# Mutating a helical minibinder against a Streptomyces NTF2 family protein

The target was a nuclear transport factor 2 (NTF2) family protein from Streptomyces, or possibly one domain of it.

Target sequence: MDTSSTRRRFFRTAGGVSLAAVATTAAAPPVSATGLGSQTTDGTIEPGPATDLVQRFCTAWSRLDAAELGAFFTEDATYRNIPIPGVCSGREAIQEALAGQIQVLQYTTLTVQSAVSWQNTVIATRIDSFRYTNSDHDVDLPIVGVFQLTPDFLYFTSWVDYFDLAQSEFETVG

The site lay mostly on the target's β-strands, with hydrophobic V116, W118, I123, V144, V146 and Y162 bordered by polar residues such as T44, E46 and S114. A 66-residue minibinder covered it with its second and third helices.

Starting binder: MKENEKKAKELLEKELEEFAKNPDSIFSFAKVLDLLIKVRKYLSDEEIKKALDRIIEIFKKKFEEQ

Folding the sequences together gives this model.
Amino acid sequence: MDTSSTRRRFFRTAGGVSLAAVATTAAAPPVSATGLGSQTTDGTIEPGPATDLVQRFCTAWSRLDAAELGAFFTEDATYRNIPIPGVCSGREAIQEALAGQIQVLQYTTLTVQSAVSWQNTVIATRIDSFRYTNSDHDVDLPIVGVFQLTPDFLYFTSWVDYFDLAQSEFETVG
Amino acid sequence: MKENEKKAKELLEKELEEFAKNPDSIFSFAKVLDLLIKVRKYLSDEEIKKALDRIIEIFKKKFEEQ
């Protein structure tokens, strides 16, 4: 049958490697996202505490600090990149995975383009711009992220990213 | 009965059906989300939830893990 039809054969599944290539991503954060009509790029970001948290999280990525990023999550939160097998369960595992991702990046910037919220759910589109440490070119990766937040809008309980694996260049790191 | 509301709901349903047929790129995801934002003022809170749930289910089906 189909035994090896995909580029997934090059996965290094040391827990964090597959996550390191995926969750990173790019762009200058907006200065003010709380104002009505105050948007960052080409899309529309609904104002509110839920979309504010997502924007603060995305902005924080450019500082490349896994502990800072991990602090956005509840202790039992989950994180998943849909094109890549596996789920990170728990803040500690998430922080470790993000640390692994940061180690293979020269820089990363996450730019939210559009975001909508409903109760404690946010769906956002963004462009992630980054460069791997062993690469001489940038990657600009379109991503759809789905976030679940605590009722007080202070933490994520879930983060799921959807993107085209080939466009991330994860399987061809280098 | 509001005609703009009916048109907005019909447009959203049409675009969700088209997205479900070809959910093969992130840009097609962005198109549906941008439409939802634009027509949100014509939707009840329950209708927004239903649209978001359907979008998420289409993502899951397209990118279903093992």

All structures and effects on binding here came from prediction, so they are plausible estimates rather than measurements. Each variant was built on the best design so far, called the baseline, and compared with it. Mutations always refer to the binder.

## The rim of the site and the end of helix 3

The first variant was D45N in helix 3, where the aspartate's backbone hydrogen-bonded to target W118. The mutation was predicted to be neutral and was not kept. N45 only grazed W118, which suggested that neither this bond nor the negative charge was worth much in the starting design.

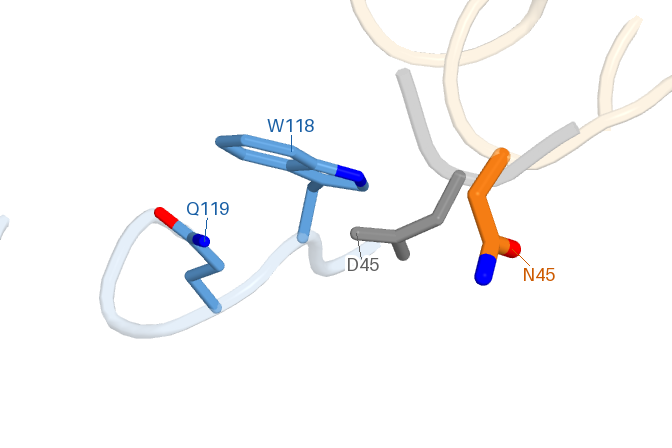
D45N near target W118 and Q119, with the old side chain gray, the new one orange and target residues blue, as in all close-ups. Here and below, any dashes link polar atoms that lie close in one sampled model; the description keeps to bonds found in a majority of the models.

I37A shortened a helix 2 side chain that rested against target T44 and V116. Predicted binding was about the same, and the baseline stood. A37 reached only T44, but binder L36 picked up V116, L33 met target S114, and D34 bonded to the target's T44 backbone. These neighbors may have made up for the smaller side chain.

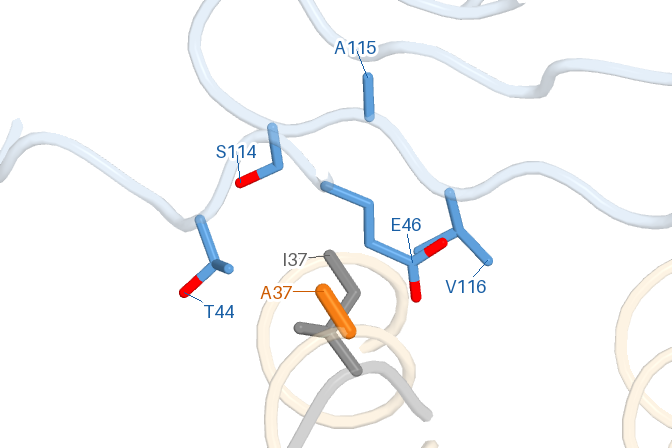
I37A with target T44, E46, S114, A115 and V116.

The next variant paired I37M with D45W, changing both the contact with target T44 and V116 and the residue bonded to target W118. Predicted binding was weaker. The binder could not be placed reliably, so there were no new contacts to interpret. A longer or bulkier side chain may have crowded the rim, but neither mutation could be singled out.

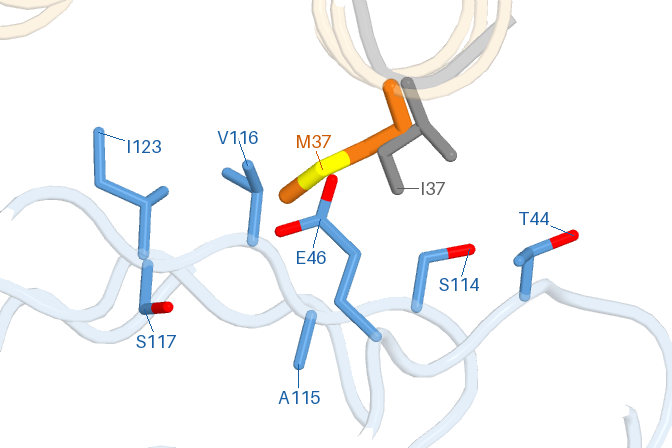
I37M laid onto the earlier design's pose, near target T44, E46 and V116.

E65W put a large aromatic at the end of helix 3, where the glutamate had no consistent contact with the target. It was predicted to be neutral, though with some doubt because the variant's pose was uncertain. Nothing indicated that the tryptophan had found a partner, and it was dropped.

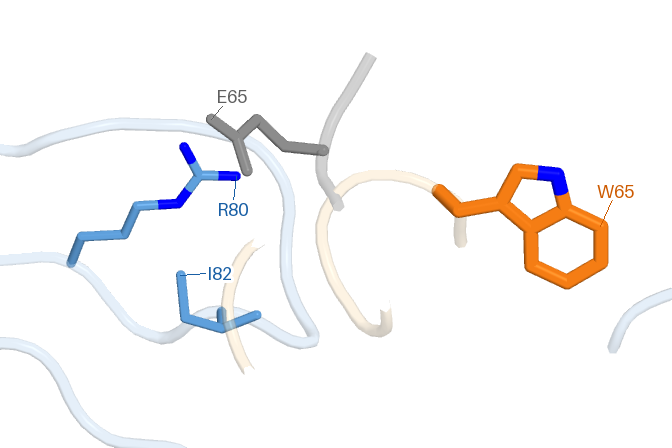
E65W laid onto the earlier design's pose, near target R80 and I82.

## Helix 2 and the polar edge of the site

A30N replaced a helix 2 alanine that just brushed target T125. Predicted binding was much stronger, and this variant became the baseline. N30 hydrogen-bonded to target Q113, S114 and T125 and lay against G43. The pose shifted too, bringing binder L33 against target S114, I37 against E46, and D45 into a hydrogen bond with Q119.

An amide can both donate and accept hydrogen bonds, so asparagine probably suited this cluster of polar groups, which alanine's methyl could not engage.

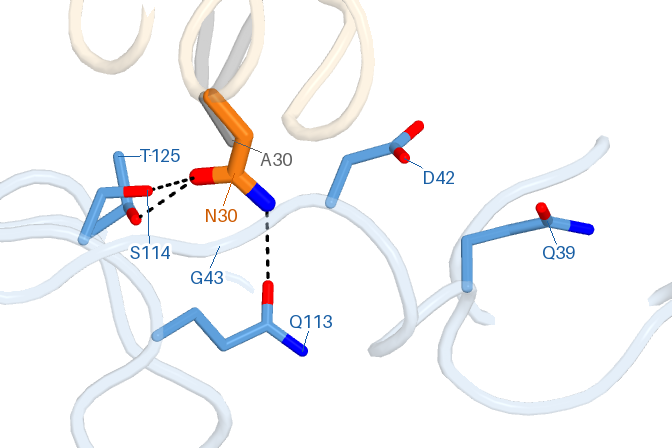
A30N with the old binder laid onto the new pose, near target G43, Q113, S114 and T125.

D24F and R40D came together. D24, in a binder loop, had no lasting target contact, while R40 in helix 2 formed a salt bridge with target E46 and a hydrogen bond to the S117 backbone. The pair was predicted to weaken binding greatly, and no dependable pose emerged. Putting a carboxylate opposite E46 was the likeliest cause, since it would turn attraction into repulsion, but D24F may also have contributed.

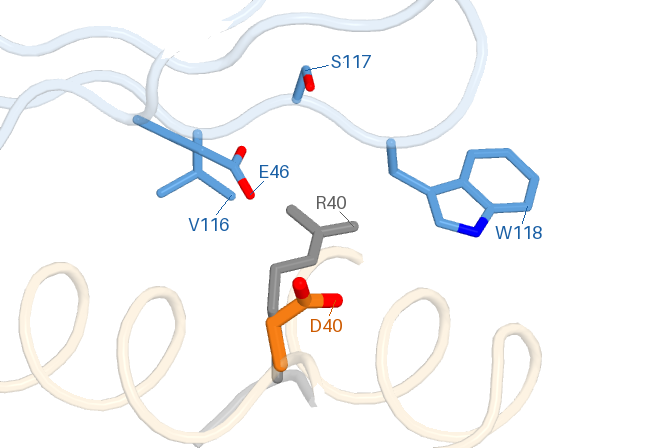
R40D laid onto the earlier design's pose, near target E46, V116, S117 and W118.

Another variant combined N30D and D34A in helix 2. N30 had been bonded to target Q113, S114 and T125, and D34 to target T44. Predicted binding was much weaker. D30 kept the bonds to S114 and T125 but not Q113, A34 hardly reached T44, and binder D45 lost its bond to target Q119. Both an unfavorable charge at position 30 and the missing hydrogen bond at 34 were plausible causes, and this variant could not separate them.

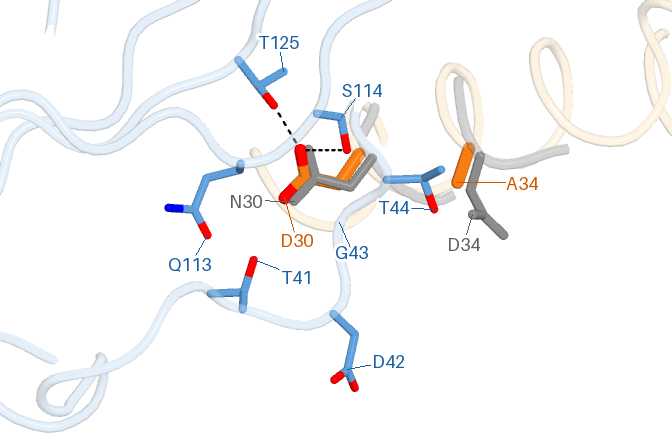
N30D and D34A with target T44, Q113, S114 and T125.

## Along the faces of helices 2 and 3

F27L changed a helix 2 residue with no regular target contact, while K49R in the same variant changed a helix 3 lysine lying against target W118. Together they were predicted to be deleterious. L27 stayed clear of the target and R49 still lay on W118, but binder D45 lost hydrogen bonds to target W118 and Q119, and L52 left target V116. The larger guanidinium group may have disturbed this corner, or F27L may have altered the binder's own packing.

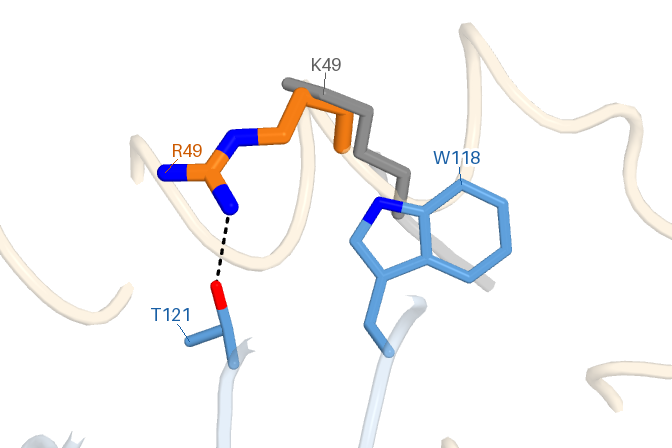
K49R with target W118 and T121.

K31R exchanged one positive residue for another at a helix 2 position that did not engage the target. Predicted binding was essentially unchanged, so the baseline kept K31. The arginine found no partner either, which probably explained the indifference, although the pose moved and binder N30 gained a bond to the target's D42 backbone.

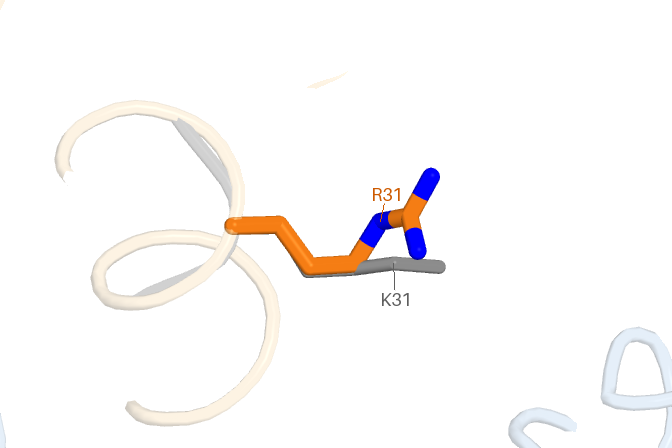
K31R with the old binder laid onto the new pose and no target residue close enough to draw.

L33E introduced a charge in the middle of helix 2, where leucine sat against target S114 and V116. It was predicted to weaken binding. E33 hydrogen-bonded to S114 and touched A115 and V116, while binder N30 lost its bond to target Q113 and L52 lost contact with V116. The new bond probably did not repay the cost of stripping water from a carboxylate on a partly hydrophobic surface.

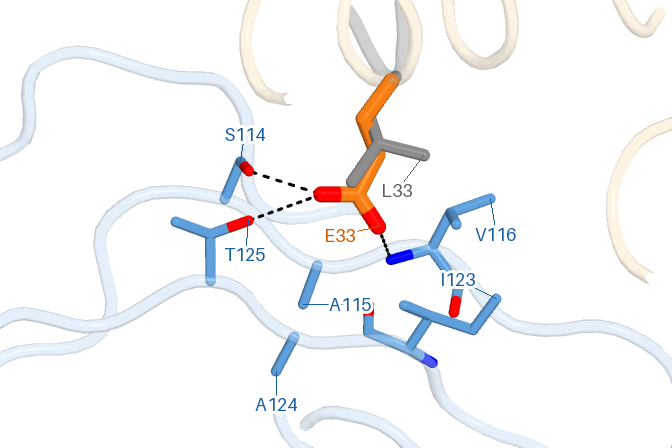
L33E with target S114, A115, V116 and I123.

K60E reversed the charge of a helix 3 residue resting on target Y162. The predicted effect was neutral, and the mutation was not retained. In a shifted pose, E60 still touched Y162 and also hydrogen-bonded to it. The sign of the charge apparently mattered little here, and a bond open to competition from water may have added little.

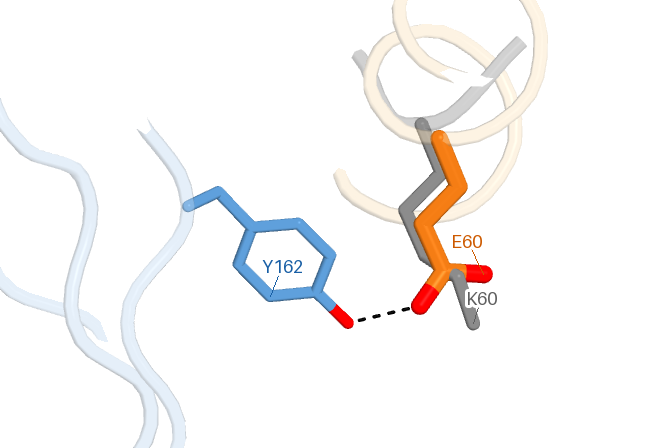
K60E beside target Y162.

L33I returned to the leucine against target S114 and V116, this time changing only its shape. Predicted binding was weaker. I33 touched S114, A115 and V116, and some contacts appeared elsewhere, but binder F29 lost target I123, L52 lost V116, and D45 lost its bond to Q119. Isoleucine branches close to the backbone and may have changed how the helix sat on the strands. Taken with L33E, this suggested that both leucine's shape and its hydrophobicity mattered.

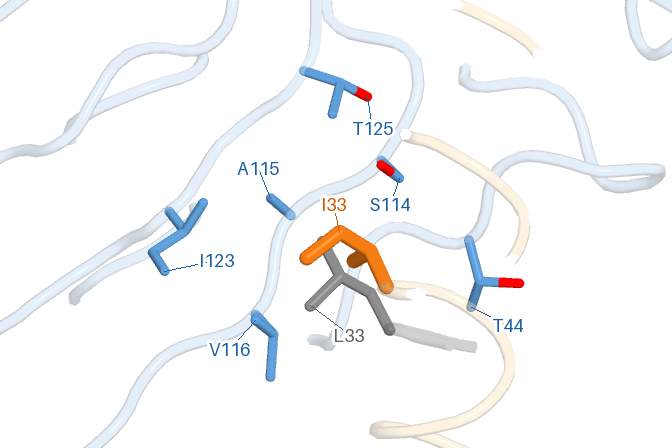
L33I with target S114, A115, V116 and I123.

## Around target W118 and E46

K49I placed a branched hydrocarbon where the helix 3 lysine lay along target W118. It was predicted to be strongly deleterious. I49 still touched the tryptophan, but the pose shifted and binder D45 lost its hydrogen bonds to W118, including the one from its backbone. A short, rigid side chain may have fitted the ring less well than a long, flexible one, though the contacts did not fully explain so large an effect.

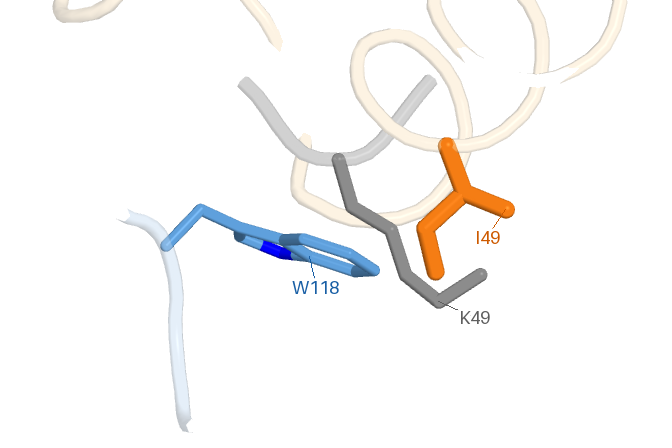
K49I beside target W118.

R40H and K49N together replaced the arginine bridging target E46 and the S117 backbone, and the lysine on target W118. Predicted binding was far weaker, and the complex had no trustworthy pose. Histidine is shorter than arginine and mostly uncharged at neutral pH, so it probably could not keep the salt bridge. Asparagine would also offer W118 less nonpolar surface, and either change could have been responsible.

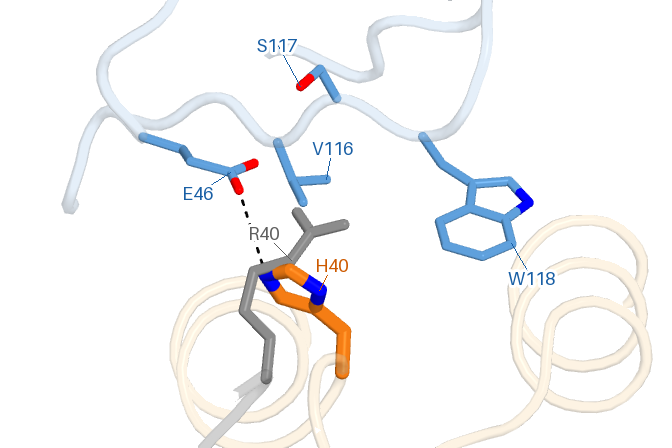
R40H with target E46, V116, S117 and W118.

R40K alone then changed the same partner of target E46 and S117. It was predicted to strengthen binding and joined A30N in the baseline. K40 preserved both the salt bridge and the backbone hydrogen bond. Around it, binder L36 gained target V116, L33 moved from V116 to I123, and F63 reached D164, while F29 left I123 and D45 lost its backbone bond to W118. Lysine's slimmer tip may have supplied the charge while letting the helices settle better.

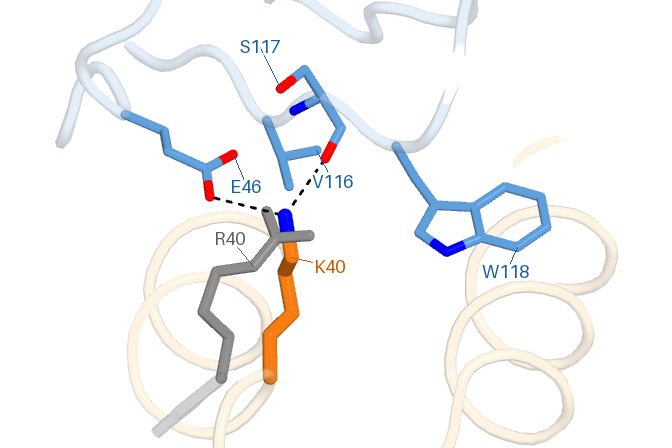
R40K with target E46, V116, S117 and W118.

L52F enlarged a helix 3 residue that sat against target W118 and I123. Predicted binding was stronger, and the mutation was carried forward. F52 kept those partners and extended to V116, S117 and T121. Binder I55 also reached target I123 and D45 gained a bond to W118, although N30 lost contact with target G43. The ring seemed to fill a largely hydrophobic hollow that leucine had only partly occupied.

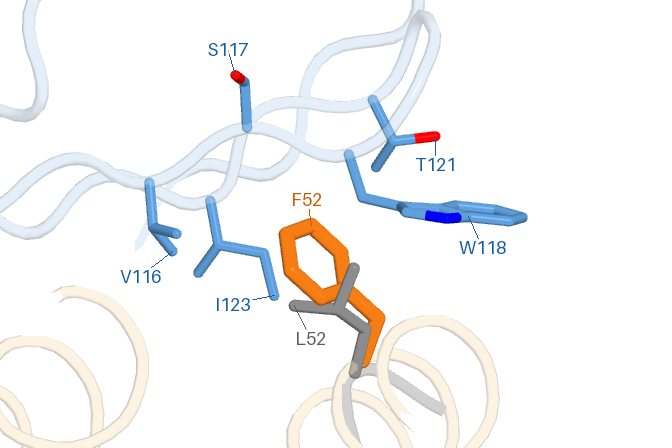
L52F among target V116, S117, W118, T121 and I123.

## The V144 and Y162 patch, and back to W118

F59L reduced a helix 3 side chain lying on target V144 and Y162. It was predicted to be neutral, leaving the baseline as it was. L59 touched the same residues, and binder L33 regained target V116. A medium-sized hydrophobic side chain appeared to be enough for this patch.

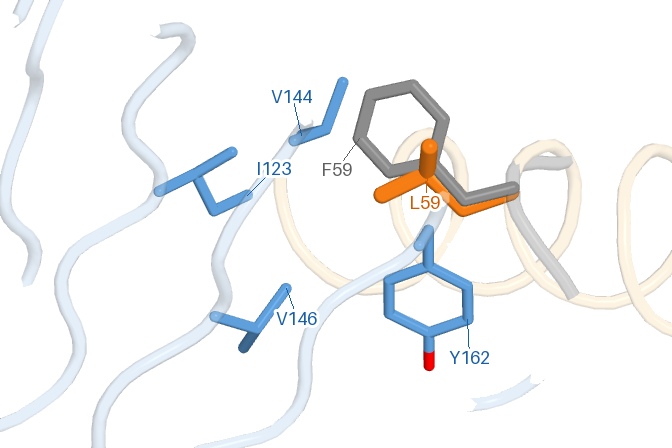
F59L with target I123, V144, V146 and Y162.

F59L was then combined with F29Q in helix 2. Both phenylalanines had touched target V144, and F59 also touched Y162. The pair was predicted to be beneficial, and both mutations entered the baseline. Q29 and L59 kept the same target partners, so the contacts did not explain the gain. Because F59L alone had been neutral, F29Q probably made the difference, perhaps by relieving crowding over V144, but it may have needed L59 alongside it.

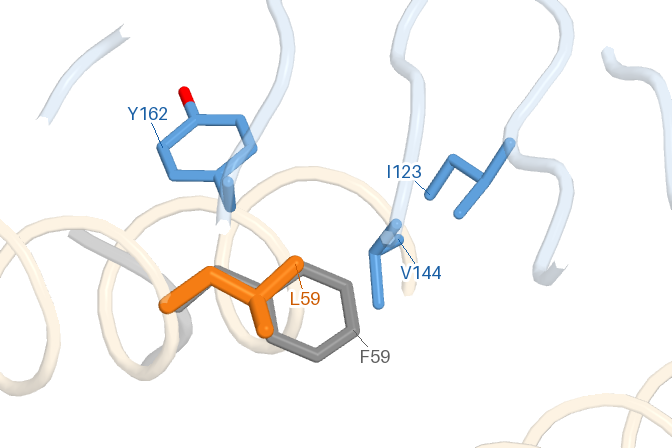
F59L in the variant that also carried F29Q, with target I123, V144 and Y162.

K49E reversed the charge of the helix 3 lysine on target W118. Predicted binding hardly changed, and the lysine was kept. E49 made only glancing contact with W118, binder D45 lost its bonds to target W118 and Q119, and L36 left target V116. In this baseline, neither the positive charge nor those bonds seemed essential, so their loss was at most a partial explanation for K49I. F52 may by then have secured this corner.

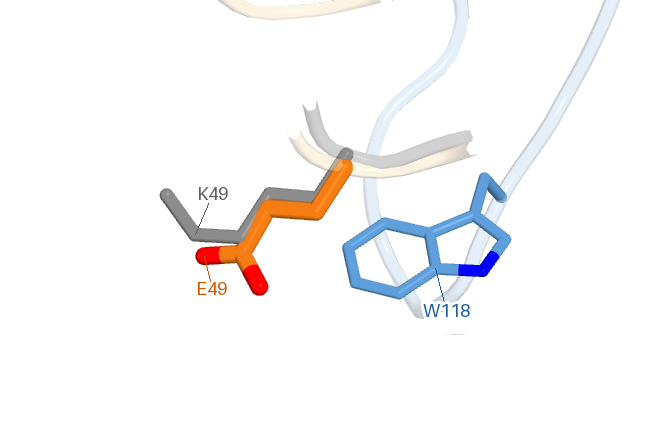
K49E beside target W118.

## The whole interface

The best design carried F29Q, A30N, R40K, L52F and F59L. Its predicted binding was much stronger than that of the starting binder, and its interface was modelled with confidence.

Final binder: MKENEKKAKELLEKELEEFAKNPDSIFSQNKVLDLLIKVKKYLSDEEIKKAFDRIIEILKKKFEEQ

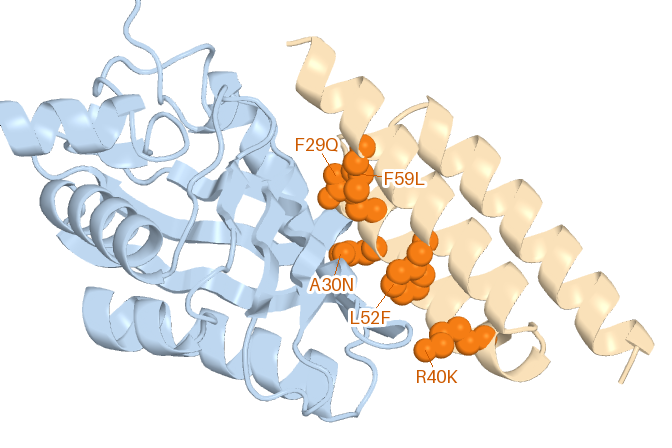
The final complex, with the target pale blue, the binder pale orange and side chains that differ from the start as orange spheres.

The predictions favored a hydrophobic center with well-matched polar groups at its edges. In the center, binder position 33 did best as leucine over target S114, V116 and I123, and position 52 as phenylalanine between target V116, W118 and I123. Binder I26, I48, I56 and F63 extended this surface but were never varied. Over target V144, position 59 accepted leucine or phenylalanine, and glutamine at 29 was favored together with L59.

At the edges, the largest predicted gain came from asparagine at binder position 30, facing target S114 and T125, with D34 bonding to target T44 nearby. Position 40 appeared to need a long, positive side chain for target E46 and the S117 backbone, preferably lysine. Beside target W118, position 49 tolerated lysine or, in the final background, glutamate.

The predictions argued against glutamate or isoleucine at binder position 33 and isoleucine at 49. With less certainty, since these came in pairs, they also disfavored aspartate or histidine at 40, N30D with D34A, I37M with D45W, and F27L with K49R. The single changes tried at 31, 37, 45, 60 and 65 offered no predicted advantage.